# Side-chain replacements in a minibinder against a GIY-YIG domain-containing protein

The target was a GIY-YIG domain-containing protein, or possibly one domain of it. Its binding site combined a hydrophobic stretch near the N-terminus with a charged, largely helical surface.

Target sequence: MHCSFEIIFMYTLYILRCKDNSLYTGIAKDLEKRLEMHRAGTGSKYVRAKSPFAVVYTETCKDRSSASKRESAVKKLSKIEKETLIK

Starting minibinder, 93 residues: PSALERKVARLVERLEKAKSSAEADKILDQIYDVMEKMPQRSRRDLRKHLRTFRRIQRILLRMDARAPRPDKVLKGMIRVNQKYINRVEAALQ

A model of the two together, with the target as the first chain:
């Protein structure tokens, strides 16, 4: 049996669709809490400027390193490539 | 105690003295960032984390009980911390 704590501090990669149809990529230890910050206008300047938003994609990452690498990779995708990922 | 354990202890002391839920939330994020770097290989490591999460939960629940009005930030903090407690307890089964 694994005693690894990867599950305890796992990360979620998420994509938001903003009001202007643009896409925002982020990572969070707890997505629900991060979304509350975004809705309150304290999460990100980009998201605050373009609220309201919807969560259109989520993906679980095992740790901070893999989440950061995944976030960077997703941010490099074109909008068309991101739309394909979302489906 | 290790350097990371001492850092967590100092941050928990700051959490207990926080003057707002916004301040408490920032301190709690720092606590979790440090804990993520600590050893997580053994049942002993699991129990150390559980003790820390349980201490945090007592502090947050005390803050919630003293709040003059329901505080969504504080309730969110309690929910997240309880999730971590549940995960460690499940891992110890």
């Amino acid at each position: 049996m694994h005693c690894s704590f990867e599950i305890i501090f796992m990360y979620t990669l998420y994509i938001l669709r903003c009001k202007d149809n643009s896409l925002y990529t982020g990572i969070a230890k707890d997505l629900e809490k991060r979304l509350e910050m975004h809705r309150a206008g304290t999460g990100s300047k980009y998201v605050r400027a373009k609220s309201p938003f919807a969560v259109v994609y989520t993906e679980t990452c095992k740790d901070r390193s893999s989440a950061s690498k995944r976030e960077s990779a997703v941010k490099k995708l074109s909008k068309i490539e991101k739309e394909t990922l979302i489906k | 105690p290790s350097a990371l354990e001492r850092k967590v202890a100092r941050l928990v002391e700051r959490l207990e003295k926080a003057k707002s839920s916004a301040e408490a939330d920032k301190i709690l994020d720092q606590i979790y960032d440090v804990m993520e770097k600590m050893p997580q290989r053994s049942r002993r490591d699991l129990r150390k984390h559980l003790r820390t999460f349980r201490r945090i939960q007592r502090i947050l629940l005390r803050m919630d009980a003293r709040a003059p009005r329901p505080d969504k930030v504080l309730k969110g903090m309690i929910r997240v911390n309880q999730k971590y407690i549940n995960r460690v307890e499940a891992a110890l089964q």

All structures and binding outcomes described here were computed, not measured. Each design was built from the best sequence so far, called the reference, and compared with it. Replacements were carried forward only where stated.

## Y84F+V88I

Binder Tyr84 lay against target Ile8 and Phe9, and binder Val88 against Ile8. Introduced together, Y84F+V88I gave a lower predicted affinity. No reliable binding arrangement emerged, so the cause could have been the missing hydroxyl, the added bulk or both.

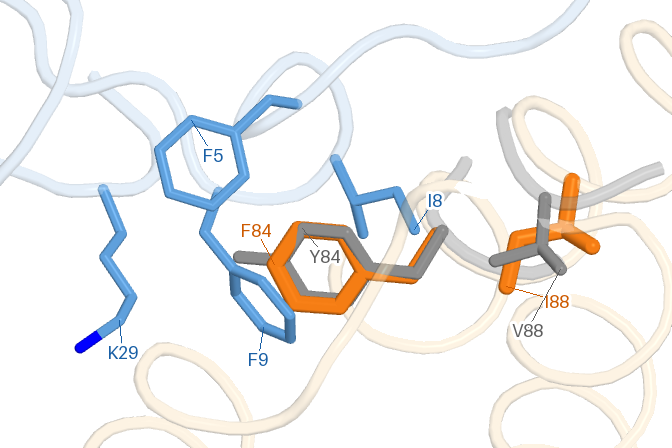
Y84F+V88I near target Ile8 and Phe9, with old side chains in gray, new ones in orange and target residues in blue. Only one of the repeated predictions is pictured each time, with dashes for its possible hydrogen bonds; the text counts only contacts that most of the models share.

## R79E

Binder Arg79 formed salt bridges with target Asp30, Glu32 and Glu36. Following R79E, the complex was predicted to be far less stable. The binder could not be placed with confidence, probably because the charge reversal turned attraction to this acidic cluster into repulsion.

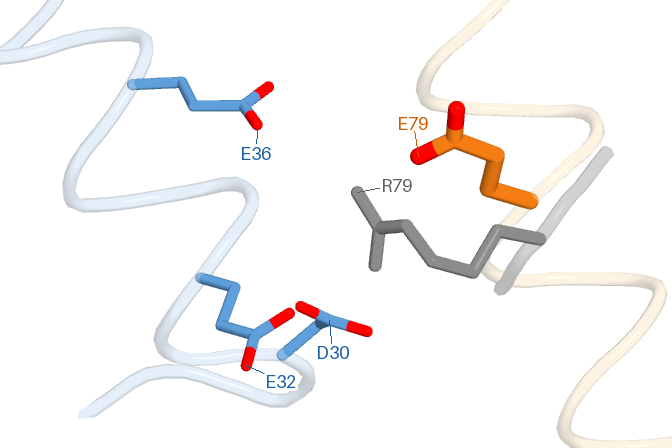
R79E beside target Asp30, Glu32 and Glu36.

## D25P+D29E+V80L+R87V

Binder Asp25 and Asp29 paired with target Lys33, binder Val80 touched target Asp30 and Lys33, and binder Arg87 hydrogen-bonded to the target backbone at Ile7 and Ile8. Carrying all four replacements, the binder was expected to bind far less readily. Its position was uncertain. Proline in helix 2 and the loss of arginine's hydrogen bonds were plausible causes, although neither was isolated.

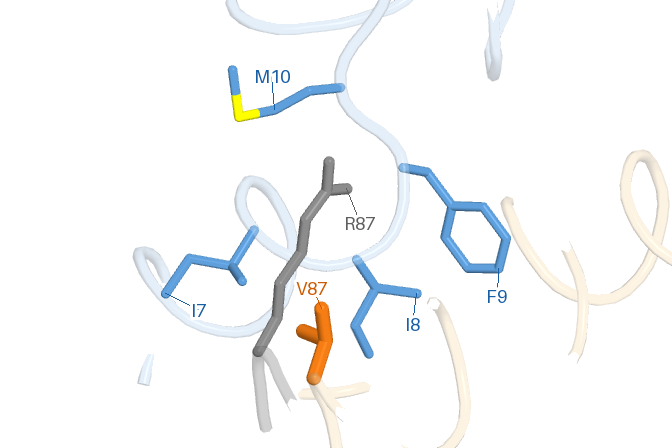
R87V beside target Ile7, Ile8, Phe9 and Met10.

## A22V+H49F+V73I+V80A

Binder Ala22, His49 and Val73 had no consistent target contact, whereas Val80 rested on target Asp30 and Lys33. The combined effect was improved predicted engagement, and this design became the reference.

Binder Phe49 now met target Phe9, Ile73 reached target Met37 and Ala40, and Val22 grazed target Met37 and Thr42. Ala80 kept valine's partners. Elsewhere, binder Asp25 gained contact with target Met37 and binder Tyr32 with target Lys29, while Arg79 lost its bridge to target Glu36. Broader hydrophobic coverage probably helped, but no single replacement could be credited.

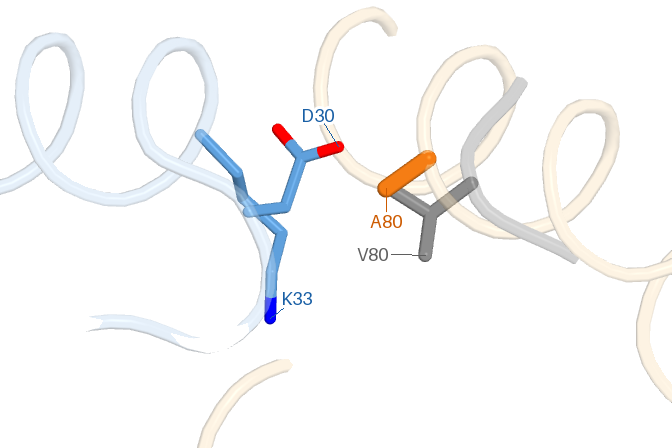
V80A beside target Asp30 and Lys33.

## E36W+G76E+A80F+V88Q

Binder Glu36 lay against target Phe9 and Tyr11, hydrogen-bonding to the latter. On binder helix 4, Gly76 skimmed target Lys33, Ala80 touched Asp30 and Lys33, and Val88 touched Ile8. These replacements sharply reduced predicted binding and left no dependable model of the complex. Each enlarged an interface residue, so crowding may have contributed.

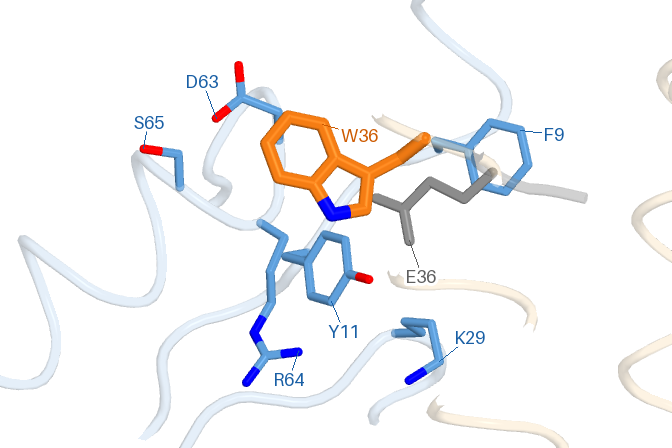
E36W among target Phe9, Tyr11, Lys29 and Arg64.

## E36R+F53Y

Binder Glu36 hydrogen-bonded to target Tyr11, and binder Phe53 covered target Ile8 and Phe9. Introducing E36R+F53Y greatly decreased predicted affinity. New contacts could not be assigned. Arginine may have been repelled by nearby target Lys29 and Arg64, and a hydroxyl may have suited the hydrophobic patch poorly.

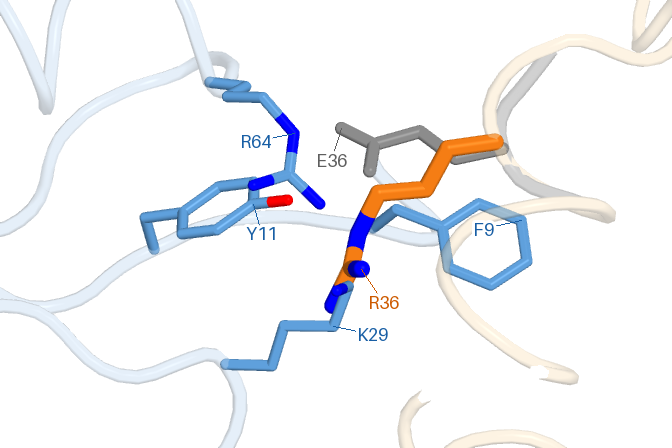
E36R laid onto the earlier design's pose, near target Phe9, Tyr11, Lys29 and Arg64.

## Y32N+V88M

Binder Tyr32 contacted target Phe9 and Lys29, and binder Val88 contacted target Ile8. With Y32N+V88M, predicted affinity was roughly conserved, and the reference stayed unchanged.

Asn32 still touched Phe9 and made a backbone hydrogen bond with Lys29, while Met88 remained on Ile8. Binder Ile73 gained contact with target Glu36, but binder Met35, Gln40 and Phe49 lost touch with Phe9. Gains and losses may have offset each other.

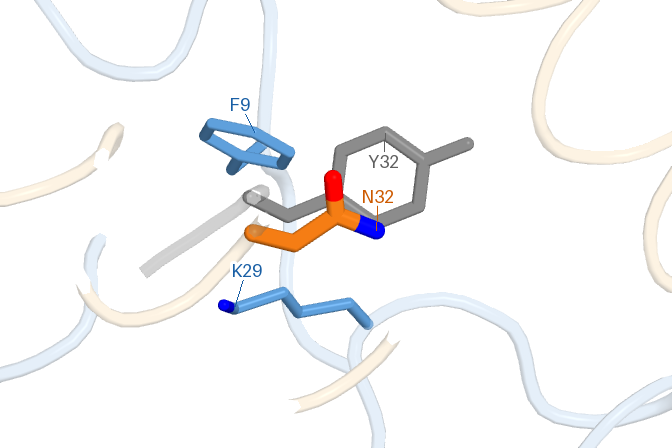
Y32N beside target Phe9 and Lys29.

## D33Q

Binder Asp33 formed salt bridges with target Lys29 and Arg64. After D33Q, the modelled complex was much less stable and lacked a well-defined arrangement. A neutral amide cannot form salt bridges, which suggested that this basic pair needed a negatively charged partner.

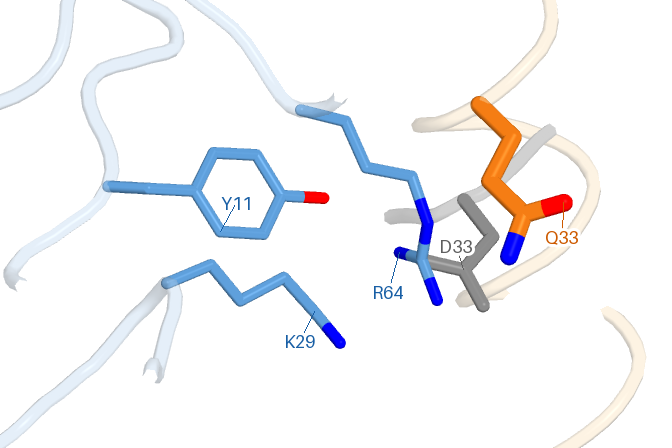
D33Q near target Tyr11, Lys29 and Arg64.

## E36F

Binder Glu36, which touched target Phe9 and Tyr11, was replaced alone. With phenylalanine there, the binder was predicted to engage far less readily, and no credible placement was found. An aromatic ring apparently could not substitute for a carboxylate that accepted a hydrogen bond from Tyr11 and complemented nearby positive charges.

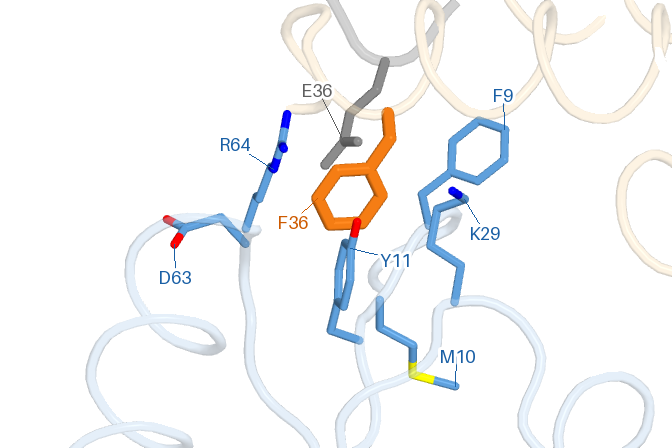
E36F among target Phe9, Tyr11, Lys29 and Arg64.

## D33A+E36P+F53H+M77Y

Binder Asp33 paired with target Lys29 and Arg64, Glu36 bonded to target Tyr11, Phe53 covered target Ile8 and Phe9, and Met77 brushed target Lys33. The joint effect was a large fall in predicted engagement, with the interface unresolved. Removing both carboxylates and placing proline in a helix were likely contributors.

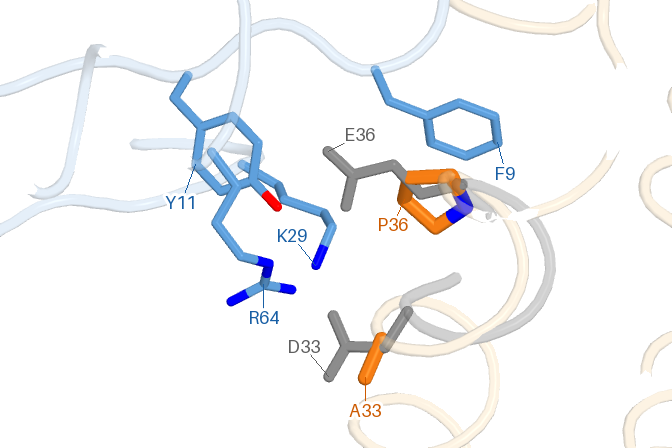
E36P+D33A laid onto the earlier design's pose, near target Phe9, Tyr11, Lys29 and Arg64.

## V22T

Binder Val22 made only glancing contact with target Met37 and Thr42. V22T left predicted binding essentially as it was and was not retained. Thr22 had no persistent partner, and other contacts shifted, including binder Asp29 switching from target Lys33 to Lys29. Valine's marginal contact apparently contributed little.

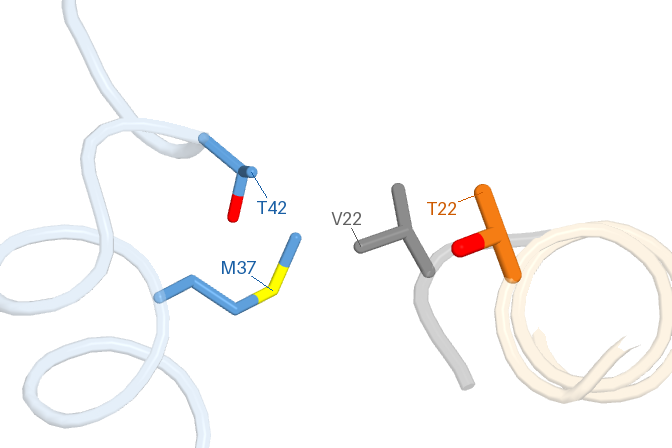
V22T near target Met37 and Thr42.

## T52V+K72R

Binder Thr52 had no regular target contact, while binder Lys72 lay against target Glu36. Introducing T52V+K72R increased predicted affinity, and both were carried forward.

Arg72 added a salt bridge to target Glu36, despite approaching the like charge of target Arg39, and binder Ile73 also reached that glutamate. Val52 still had no steady partner. The new bridge was the likelier explanation, though an effect of Val52 within the binder was not excluded.

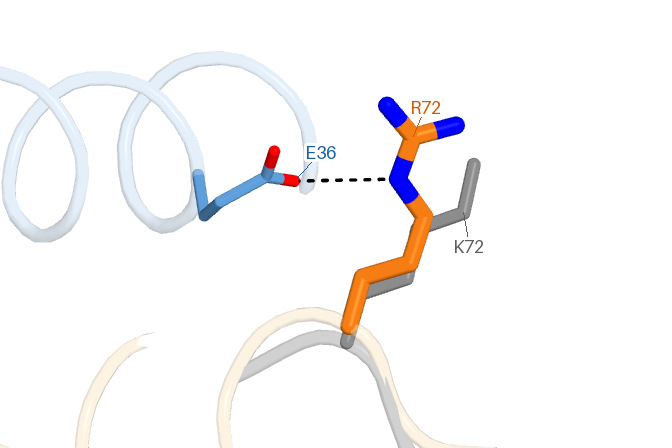
K72R beside target Glu36.

## D25I+E36F+L46M+M77E

Binder Asp25 engaged target Lys33 and Met37, Leu46 touched target Phe5, and Met77 touched target Lys33. Binder Glu36, besides its Tyr11 hydrogen bond, now bridged to target Lys29 and Arg64. Together the replacements gave a severely compromised predicted affinity and no trustworthy geometry. E36F, already damaging alone, may have sufficed to explain this.

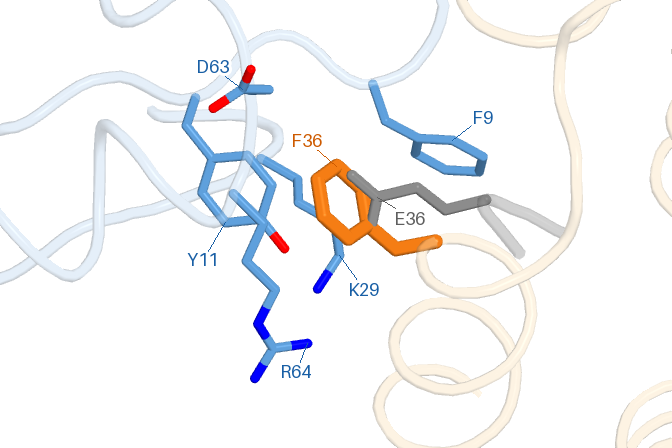
E36F near target Phe9, Tyr11, Lys29, Asp63 and Arg64.

## V22A+F49H+R72K+A80V

Four binder positions returned to their starting residues. Val22 had touched target Thr42, Phe49 target Phe9, Arg72 target Glu36, and Ala80 target Asp30 and Lys33. Following these reversions, the computed complex was far less stable.

Ala22 and Lys72 lost steady contact, whereas His49 and Val80 kept the same partners. Salt bridges from binder Asp29 to target Lys33 and from binder Glu36 to target Lys29 also disappeared. Weaker charge pairing may have contributed; the remaining Val52 and Ile73 did not sustain the gains by themselves.

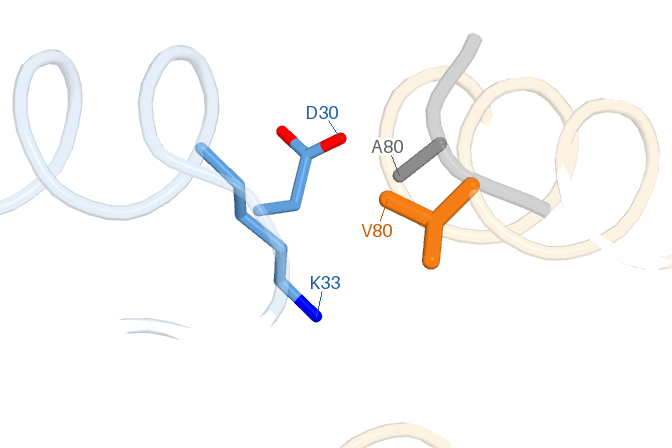
A80V beside target Asp30 and Lys33.

## D33Y+V88I

Binder Asp33 bridged target Lys29 and Arg64, and binder Val88 sat on target Ile8. Bearing D33Y+V88I, the binder was expected to bind much less readily.

Tyr33 leaned on Arg64 without either salt bridge, and Ile88 stayed on Ile8. Binder Val22 and Ile73 also lost contacts. As with D33Q, the missing charge was the probable cause, although V88I was never tested alone.

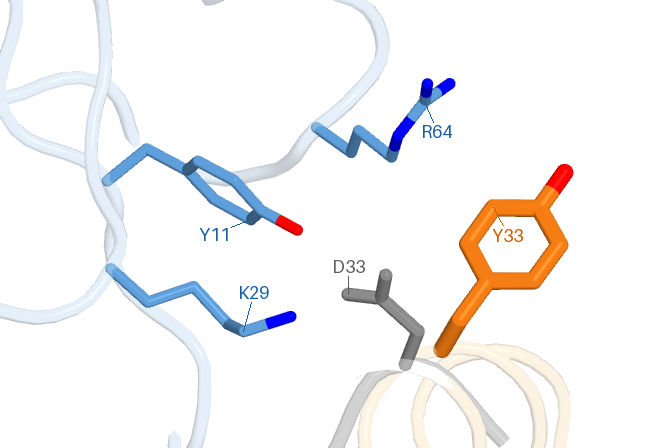
D33Y near target Tyr11, Lys29 and Arg64.

## G76A

Binder Gly76, in helix 4, scarcely reached target Lys33. The effect of G76A was improved predicted engagement, and it was retained.

Ala76 nestled against target Lys33 and Glu36. Binder Asp25 also gained packing against Lys33, and binder Arg79 against target Glu32. The methyl group probably filled a small gap, and alanine may also have steadied the helix.

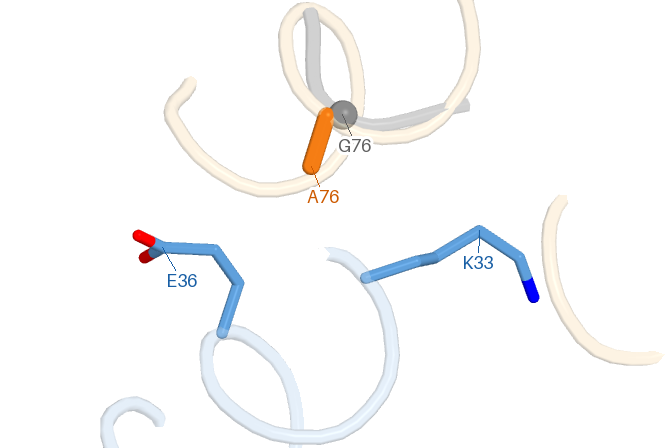
G76A beside target Lys33 and Glu36.

## The final design and the target's preferences

The best design carried A22V+H49F+T52V+K72R+V73I+G76A+V80A. Its predicted binding far exceeded that of the start, and its interface was modelled with confidence.

Final sequence: PSALERKVARLVERLEKAKSSVEADKILDQIYDVMEKMPQRSRRDLRKFLRVFRRIQRILLRMDARAPRPDRILKAMIRANQKYINRVEAALQ

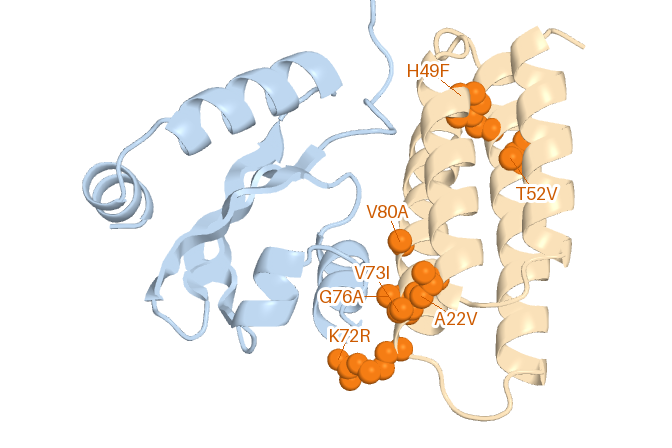
The final complex, with the target in pale blue, the binder in pale orange and side chains differing from the start as orange spheres.

The predictions most clearly favored matched charges. Binder Asp33 and Glu36 supplied carboxylates to target Lys29 and Arg64, with Glu36 also bonding to Tyr11. Binder Arg79 faced the acidic cluster around target Glu32, and Arg72 appeared to add support at target Glu36.

They also favored hydrophobic coverage, although this evidence came from combined replacements: binder Phe49, Phe53 and Tyr84 over target Ile8 and Phe9, and binder Ile73 on target Met37 and Ala40. Near target Lys33, alanine was preferred to glycine at binder position 76, and possibly to larger residues at 80. Binder positions 22, 32 and 88 tolerated some variation.

The predictions argued against removing the negative charge at binder position 33 or 36, or reversing the charge at 79. Less conclusively, they disfavored proline in helix 2 and bulky side chains at binder positions 76 and 80.